# Editing a nanobody against a Bacteroidota Zn-ribbon protein

The target is a Zn-ribbon-containing, possibly RNA-binding protein from Bacteroidota, or perhaps one domain of it.

Target sequence: MKKEHTARRADTYTLKEAISELLNAYKLRGKFNETYLVASWSRIMGTAIANRTGRIYISNRKLFVQITSAPLKNELAMSKSKIIEILNREAREDVLDDVIFI

Starting nanobody, numbered sequentially along the chain: QVQLQESGGGLVQAGGSLRLSCTTSGLTSNIKVLSWFRQAPGEEREFVGAILSADGGTDYADSVKGRFTISRDNAKNTFYLQMNSLKTEDTAVYYCAASTLLFPKRESEYAYWGQGTQVTVSS

Predicted starting complex, target first:
Amino acid sequence: MKKEHTARRADTYTLKEAISELLNAYKLRGKFNETYLVASWSRIMGTAIANRTGRIYISNRKLFVQITSAPLKNELAMSKSKIIEILNREAREDVLDDVIFI
Amino acid sequence: QVQLQESGGGLVQAGGSLRLSCTTSGLTSNIKVLSWFRQAPGEEREFVGAILSADGGTDYADSVKGRFTISRDNAKNTFYLQMNSLKTEDTAVYYCAASTLLFPKRESEYAYWGQGTQVTVSS
């Protein structure tokens, strides 16, 4: 009787440990891709846009980008879906749900 | 209708300067990027630089950074390529082009083209 409970606890602990390690690897991989996108913004979007970029970060699968040029910000906002597509392709996975220009 | 026409090409010695002009007509708010390309004999057309319609921001190919400058005069419907410190490898036919995309990366993403102007840099 105790063997079954011990075996289930050991199996459950092993499964929980394995699930936790998978989630950590996925979480680290996702964070790496987010960091890559932020660091790569200038290369991906070009220096004309990068020179008008202030703060940039990812939160809750949204990329927040401060654009210091109002006309450029409006153009970028109108191209949002294309920008998301480009950035997710560069990350080689679906990292972003949205881009917010502030 | 969008139309582009280059001018200002010619023969110049290495180390010299030349300014190309692209006169534009029919530009609409859909035109996001105005660019210069060049094609040397036997080579594929290569990107030289671009200017954004929205705010005049510029971007350049690494091979010309610091030597070439793009500017725009909206009153004259013209944008320019100022080429300084010219090298023999800058010899090419230069084209201006316009795109409705904000991030055109390839020549196939430019819908409108000029006819080209020859630049020859002699040593």
């Amino acid at each position: 009787m105790k063997k079954e409970h011990t075996a289930r606890r050991a199996d459950t602990y092993t499964l929980k440990e394995a699930i936790s390690e998978l989630l950590n690897a996925y979480k680290l991989r996702g964070k790496f891709n987010e960091t890559y996108l932020v660091a790569s913004w200038s290369r991906i979007m070009g220096t004309a846009i990068a020179n008008r970029t202030g703060r940039i970060y990812i939160s809750n699968r949204k990329l927040f980008v401060q654009i210091t040029s109002a006309p450029l910000k409006n153009e970028l906002a109108m191209s949002k879906s294309k920008i998301i597509e480009i950035l997710n392709r560069e990350a080689r996975e679906d990292v972003l749900d949205d881009v917010i220009f502030i | 209708q969008v139309q582009l026409q280059e001018s200002g090409g010619g023969l110049v010695q290495a180390g010299g300067s030349l300014r190309l002009s692209c006169t534009t007509s029919g530009l609409t708010s859909n035109i996001k990027v105005l660019s210069w390309f060049r094609q040397a004999p036997g080579e594929e057309r290569e990107f030289v630089g671009a200017i954004l319609s929205a705010d005049g921001g510029t971007d350049y190919a690494d091979s010309v950074k610091g030597r070439f400058t793009i500017s725009r005069d909206n009153a004259k419907n013209t944008f320019y390529l100022q080429m300084n410190s010219l090298k023999t490898e800058d010899t090419a036919v230069y084209y201006c082009a316009a795109s409705t995309l904000l991030f055109p990366k390839r020549e196939s993403e430019y819908a409108y083209w000029g006819q080209g102007t020859q630049v020859t840099v002699s040593s």

All structures and outcomes here come from computed predictions of the interface, and no affinity was measured.

## CDR2 and CDR3 against the target's helices

The first variant was D55N/G56R/F103D. In the binder's CDR2, D55 formed a salt bridge with target R52 and a hydrogen bond with target S69, while G56 grazed R52. In CDR3, F103 lay against target M45, I49, L76, I83 and I86. The variant scored far below the starting design and had no reliable pose. A charge in that hydrophobic patch and a lost salt bridge are both plausible causes.

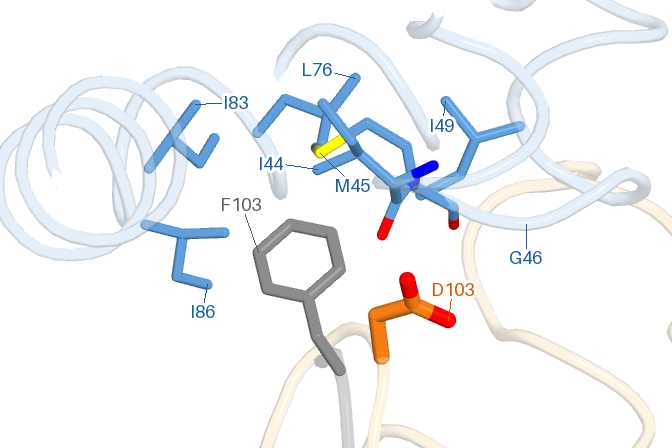
F103D laid onto the earlier pose, with the old side chain gray, the new one orange, and target residues including M45, I49 and I86 blue. In every panel, a dashed line is a polar contact in that particular model; only those that persist from model to model count as bonds in the text.

G57K/D59L/K105N changed a glycine that brushed target A48 and R52, an aspartate hydrogen-bonded to target T47, and a lysine hydrogen-bonded to the backbone of target I44. It was predicted to impair binding severely. Without a dependable pose, the loss could not be traced to any one edit.

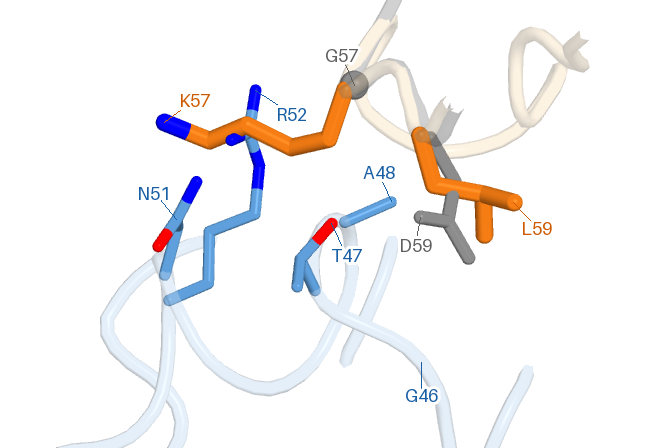
D59L and G57K laid onto the earlier pose, near target T47, A48 and R52.

F103W enlarged the ring that rested on the target's hydrophobic patch. It scored below the starting design, which remained the incumbent. Tryptophan kept target M45 and I83 but traded I49, L76 and I86 for S79 and K82. The larger ring probably fitted the patch less well, even though binder L102 gained contact with target L72, and binder K105 with target R43 and I44.

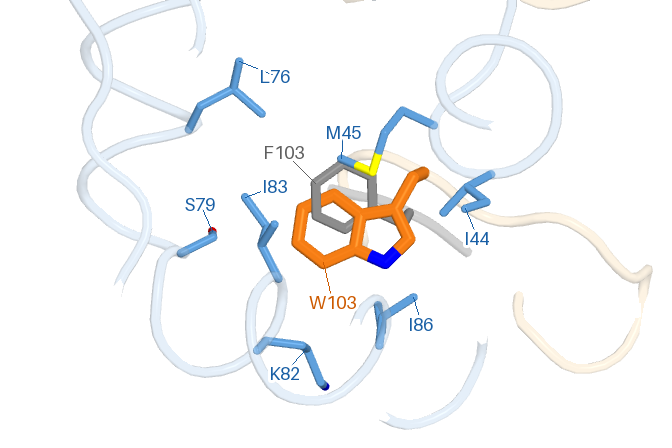
F103W among target M45, S79, K82 and I83.

D55Q/T58M/L102Y altered the partner of target R52, a threonine at the edge of target T47 and A48, and a CDR3 leucine lying against target E75 and L76. The combination was computed to be strongly unfavorable. No clear pose emerged, and losing the charge of binder D55 is one possible reason.

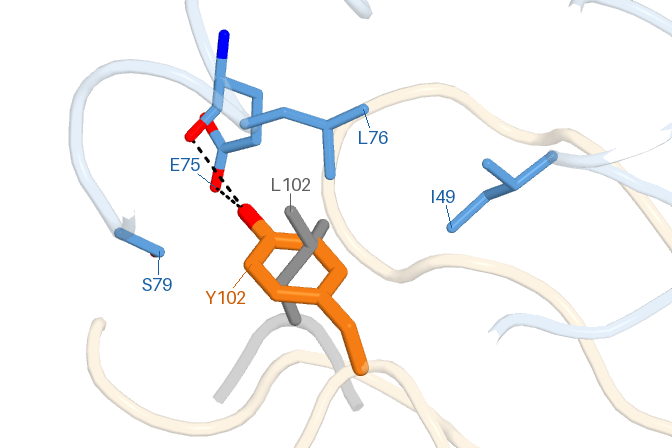
L102Y beside target E75, L76 and S79.

## CDR2 around target A48 and R52

D59Q replaced the aspartate that hydrogen-bonded to target T47. It was predicted to improve binding and became the incumbent. Glutamine rested against target A48 and hydrogen-bonded to its backbone, suggesting that a longer, neutral side chain reached this part of the helix more comfortably.

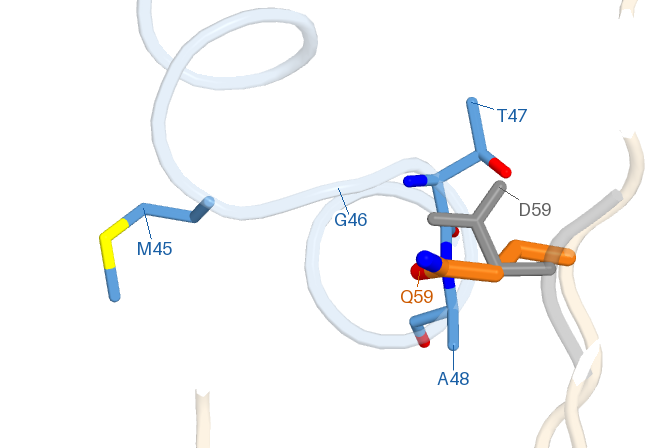
D59Q beside target G46, T47 and A48.

With Q59 in place, L52I/D55Y/T58Y changed a leucine that leaned on target A48, the aspartate engaging target R52 and S69, and the threonine bordering target T47 and A48. It scored far below the incumbent, with no trustworthy pose. Tyrosine cannot replace the salt bridge, and the added rings may also have crowded the loop.

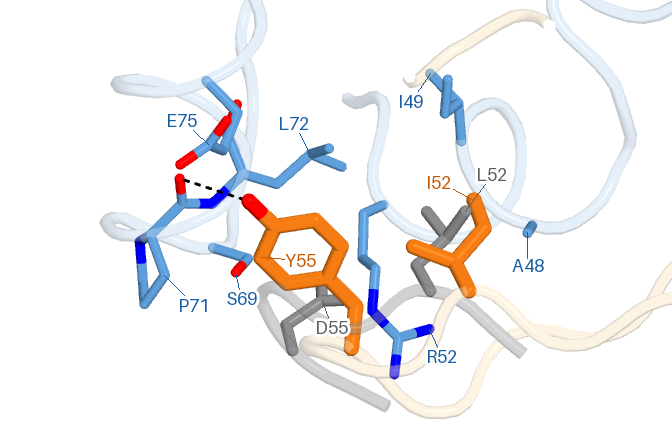
D55Y and L52I with target A48, R52, S69 and P71.

K32R/L52V/D55M revisited the partners of target A48 and R52, and also changed the CDR1 lysine that formed a salt bridge with target E75. Predicted binding was greatly impaired, and the nanobody could not be placed with confidence. Arginine preserved a charge whereas methionine removed one, making D55M a reasonable but unproven suspect.

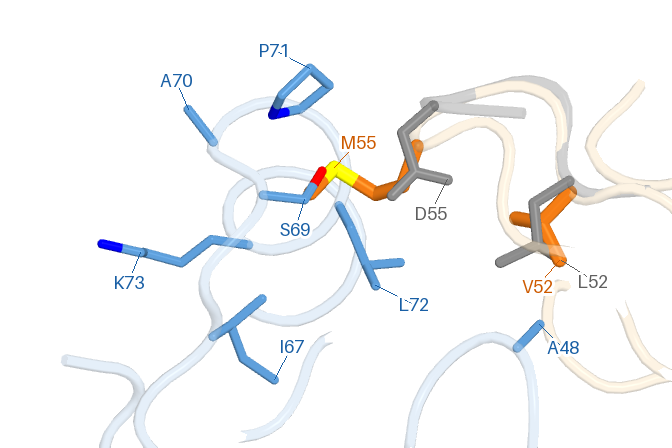
D55M and L52V laid onto the earlier pose, near target A48, S69 and P71.

L52M/D55Y/T58Q put flexible side chains at the positions next to target A48 and a ring in place of the aspartate facing target R52. It was computed to be highly unfavorable. There was no firm pose to interpret, though the acidic partner of R52 was again missing.

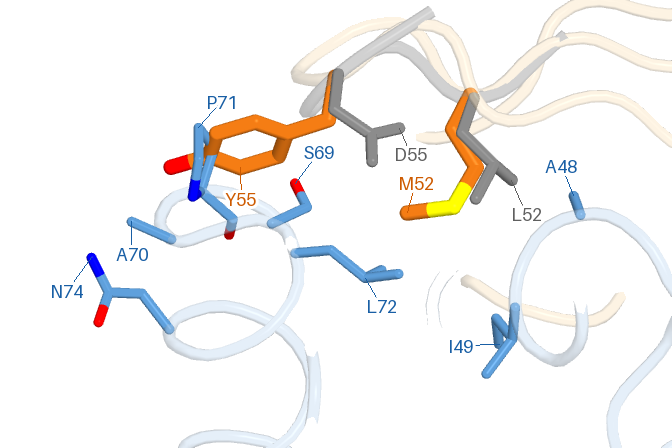
D55Y and L52M laid onto the earlier pose, near target A48, S69 and L72.

G57Q added a side chain where the binder only skimmed target A48 and R52. This edit alone scored far below the incumbent and left the pose uncertain. Glutamine may have lacked room, or the loop may favor a backbone shape that glycine adopts more easily.

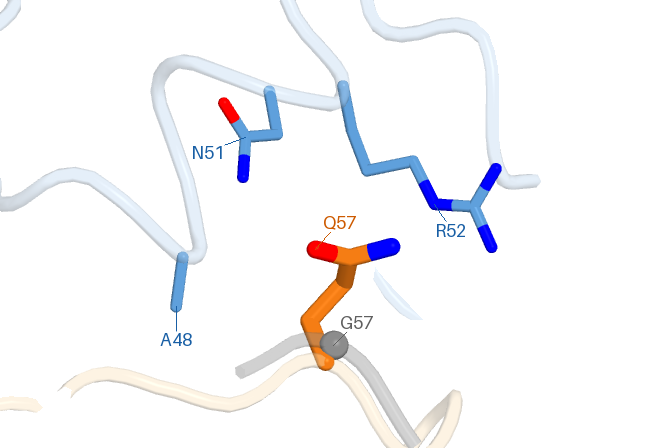
G57Q beside target A48, N51 and R52.

T58L put a hydrophobic side chain at the fringe of target T47 and A48. It scored about level with the incumbent and was not kept. Leucine remained just as peripheral, while binder Q59 lost its hydrogen bond and packing with target A48. Those contacts may therefore not fully explain the earlier gain from D59Q.

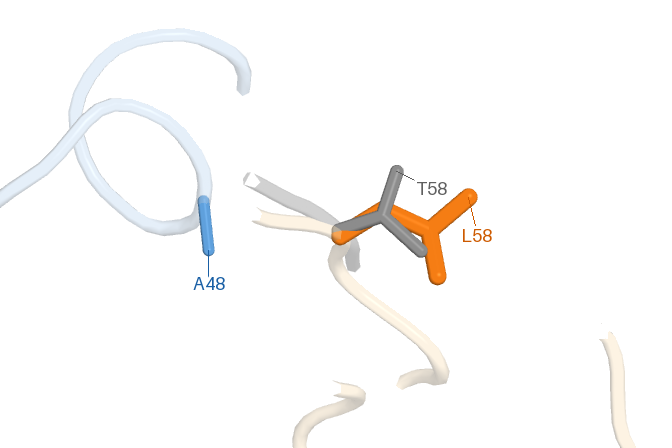
T58L near target A48.

G57F placed an aromatic ring at the glycine bordering target A48 and R52. It was predicted to impair binding sharply and gave no credible pose. As with glutamine, crowding or backbone strain could be responsible.

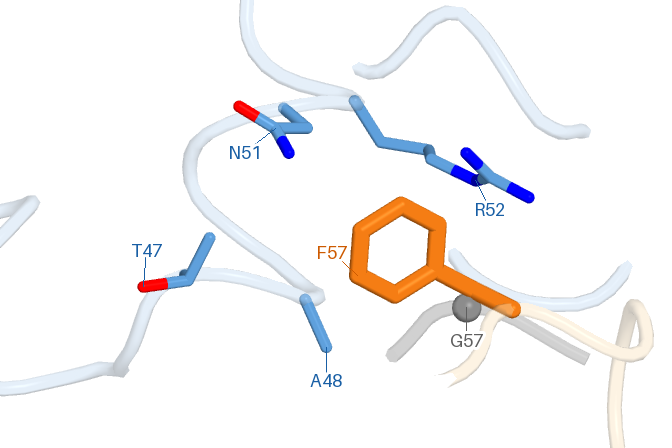
G57F with target T47, A48, N51 and R52.

G57N/Q59S/F103L changed that same glycine, the glutamine bonded to target A48, and the phenylalanine on the target's hydrophobic patch. The variant scored below the incumbent. Binder N57 touched target A48 and R52 and hydrogen-bonded to the A48 backbone, so this position could hold a side chain, perhaps because asparagine tolerates glycine-like backbone shapes. Binder S59 touched A48 without a hydrogen bond, and L103 kept target M45, I49 and I86 but lost L76 and I83. No single edit can be blamed.

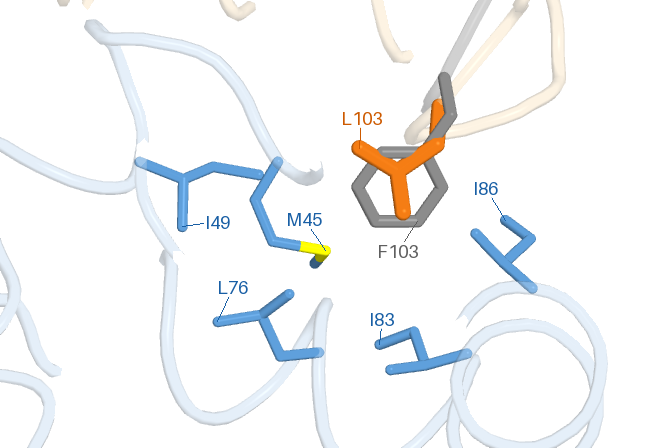
F103L among target M45, I49, L76, I83 and I86.

D55L exchanged the aspartate at target R52 and S69 for a nonpolar residue of similar shape. It was computed to be very unfavorable, with no settled pose. Leucine can form neither the salt bridge nor the side-chain hydrogen bond, which supports the idea that losing D55 also hurt the earlier combinations.

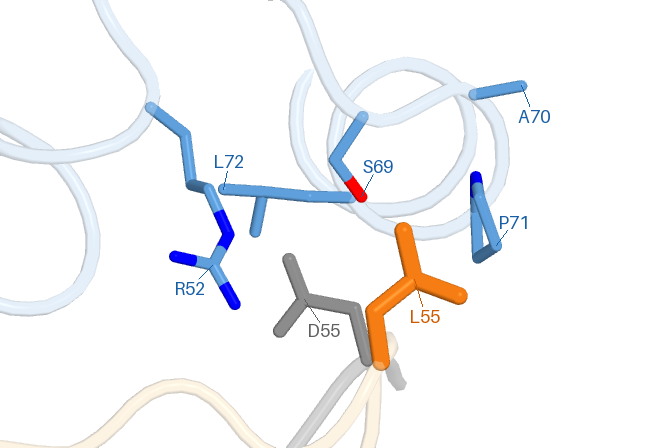
D55L laid onto the earlier pose, near target R52, S69 and P71.

## The loops facing target M45, A48, K82 and R89

K105E reversed the charge of the CDR3 residue that hydrogen-bonded to the backbone of target I44. It scored above the incumbent and was carried forward alongside D59Q. Glutamate formed salt bridges with target K82 and R89. This basic edge of the hydrophobic patch probably suited an acid better than another positive charge.

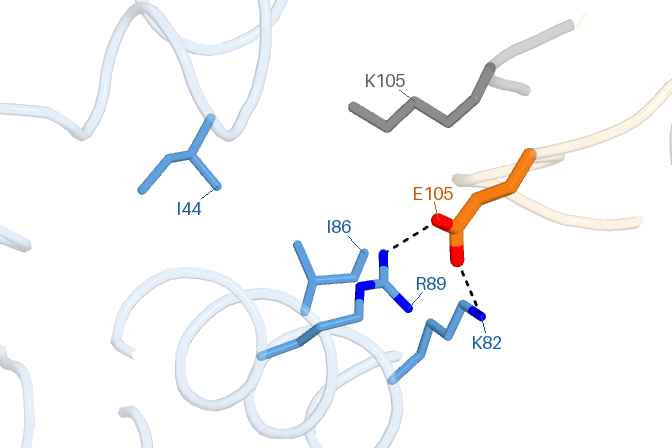
K105E with target I44, K82, I86 and R89.

A54I/Q59I/E105Q changed an alanine resting on target P71, the glutamine against target A48, and the glutamate paired with target K82 and R89. Binding was predicted to be heavily impaired, and no reliable pose was found. Neutralizing E105 would remove its salt bridges, but either branched isoleucine could also have fitted poorly.

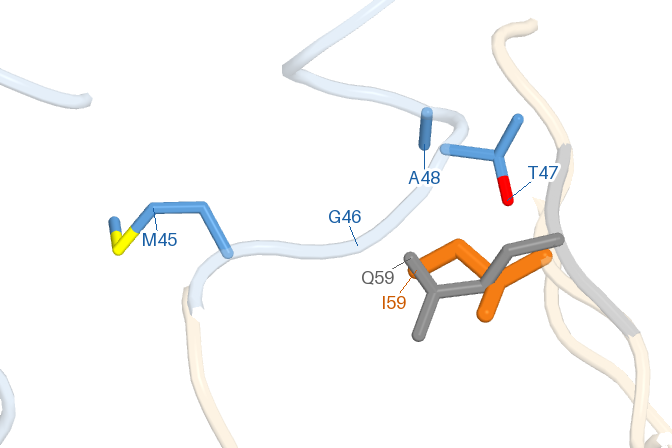
Q59I laid onto the earlier pose, near target G46, T47 and A48.

G56D/F103L/S108E added acids at CDR2 and CDR3 positions with no persistent target contact, and shrank the residue then touching target M45, I49, L76, K82, I83 and I86. It was computed to be favorable, and all three edits joined the incumbent. Binder L103 sat against target M45, I83 and I86, and binder E105 gained contact with I86. Neither new acid engaged the target steadily, so the contacts do not readily explain the gain. Longer-range attraction to the target's basic residues is possible, but no edit was isolated.

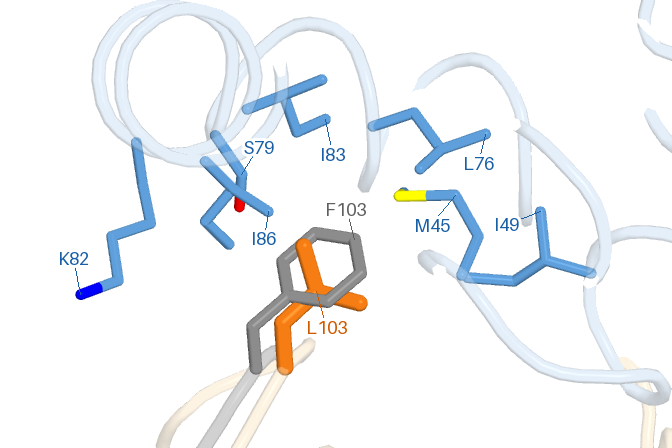
F103L with target M45, K82, I83 and I86.

E105V put a short, nonpolar side chain in place of the glutamate that bridged target K82 and R89 and touched I86. The variant scored below the incumbent. Valine made no lasting target contact, consistent with the salt bridges being useful.

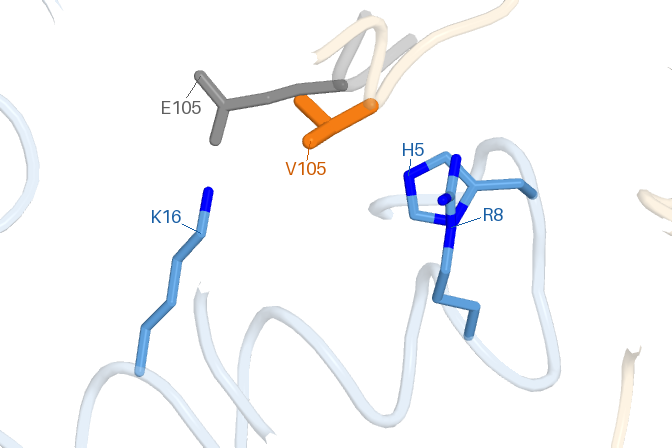
E105V with the old binder laid onto the new pose, showing target H5, R8 and K16.

L103V shortened the leucine lying against target M45, I83 and I86. Predicted binding was essentially unchanged, and leucine stayed. Valine kept M45 and I86 but not I83, and binder E105 lost its salt bridge to target K82. The patch apparently tolerated a smaller hydrophobic residue, though the contacts do not show why these losses cost so little.

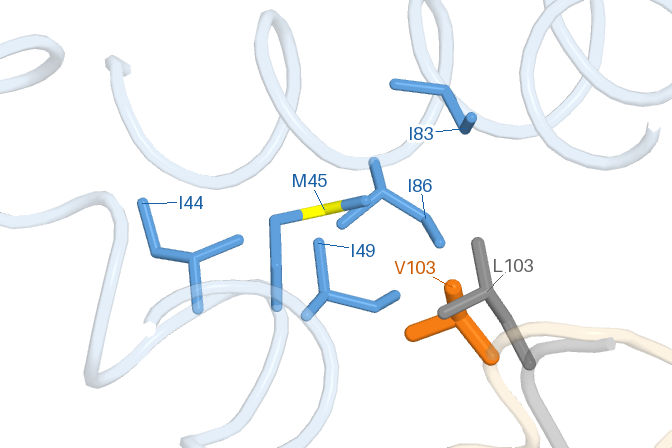
L103V among target M45, I49, I83 and I86.

## What this target wants from a binder

The best design carried G56D/D59Q/F103L/K105E/S108E. It scored far above the starting nanobody and had a confidently predicted interface.

Final sequence: QVQLQESGGGLVQAGGSLRLSCTTSGLTSNIKVLSWFRQAPGEEREFVGAILSADDGTQYADSVKGRFTISRDNAKNTFYLQMNSLKTEDTAVYYCAASTLLLPEREEEYAYWGQGTQVTVSS

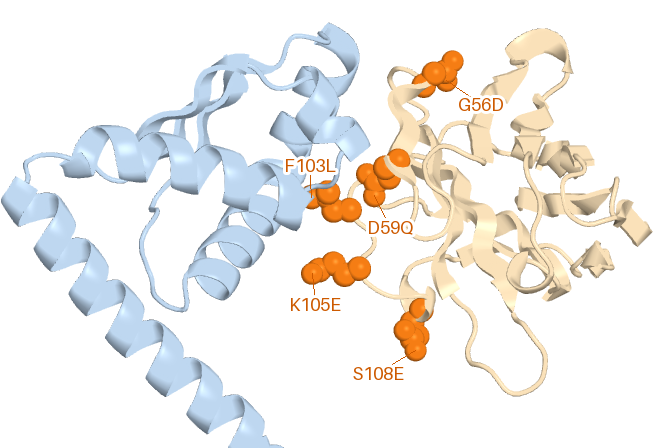
The whole final complex, with the target pale blue, the binder pale orange, and side chains that differ from the start as orange spheres.

In CDR2, the predictions favor aspartate at binder position 55 for target R52 and S69, glycine at 57, and glutamine at 59 against target G46, T47 and A48. In CDR3, they favor a moderately sized hydrophobic residue at 103 for the patch around target M45 and I86, with leucine and valine about equal, and glutamate at 105 for target K82 and R89.

Binder K32, L52, A54 and L102 completed the modelled interface, meeting target E75, A48, P71 and the E75–L76 pair respectively, but none was edited alone. The acids at binder 56 and 108 likewise have no individually established benefit.

The predictions argue against replacing D55, putting glutamine or phenylalanine at 57, enlarging 103 to tryptophan, or giving up the acid at 105. A charge at 103 also looks risky, though it was tried only in combination.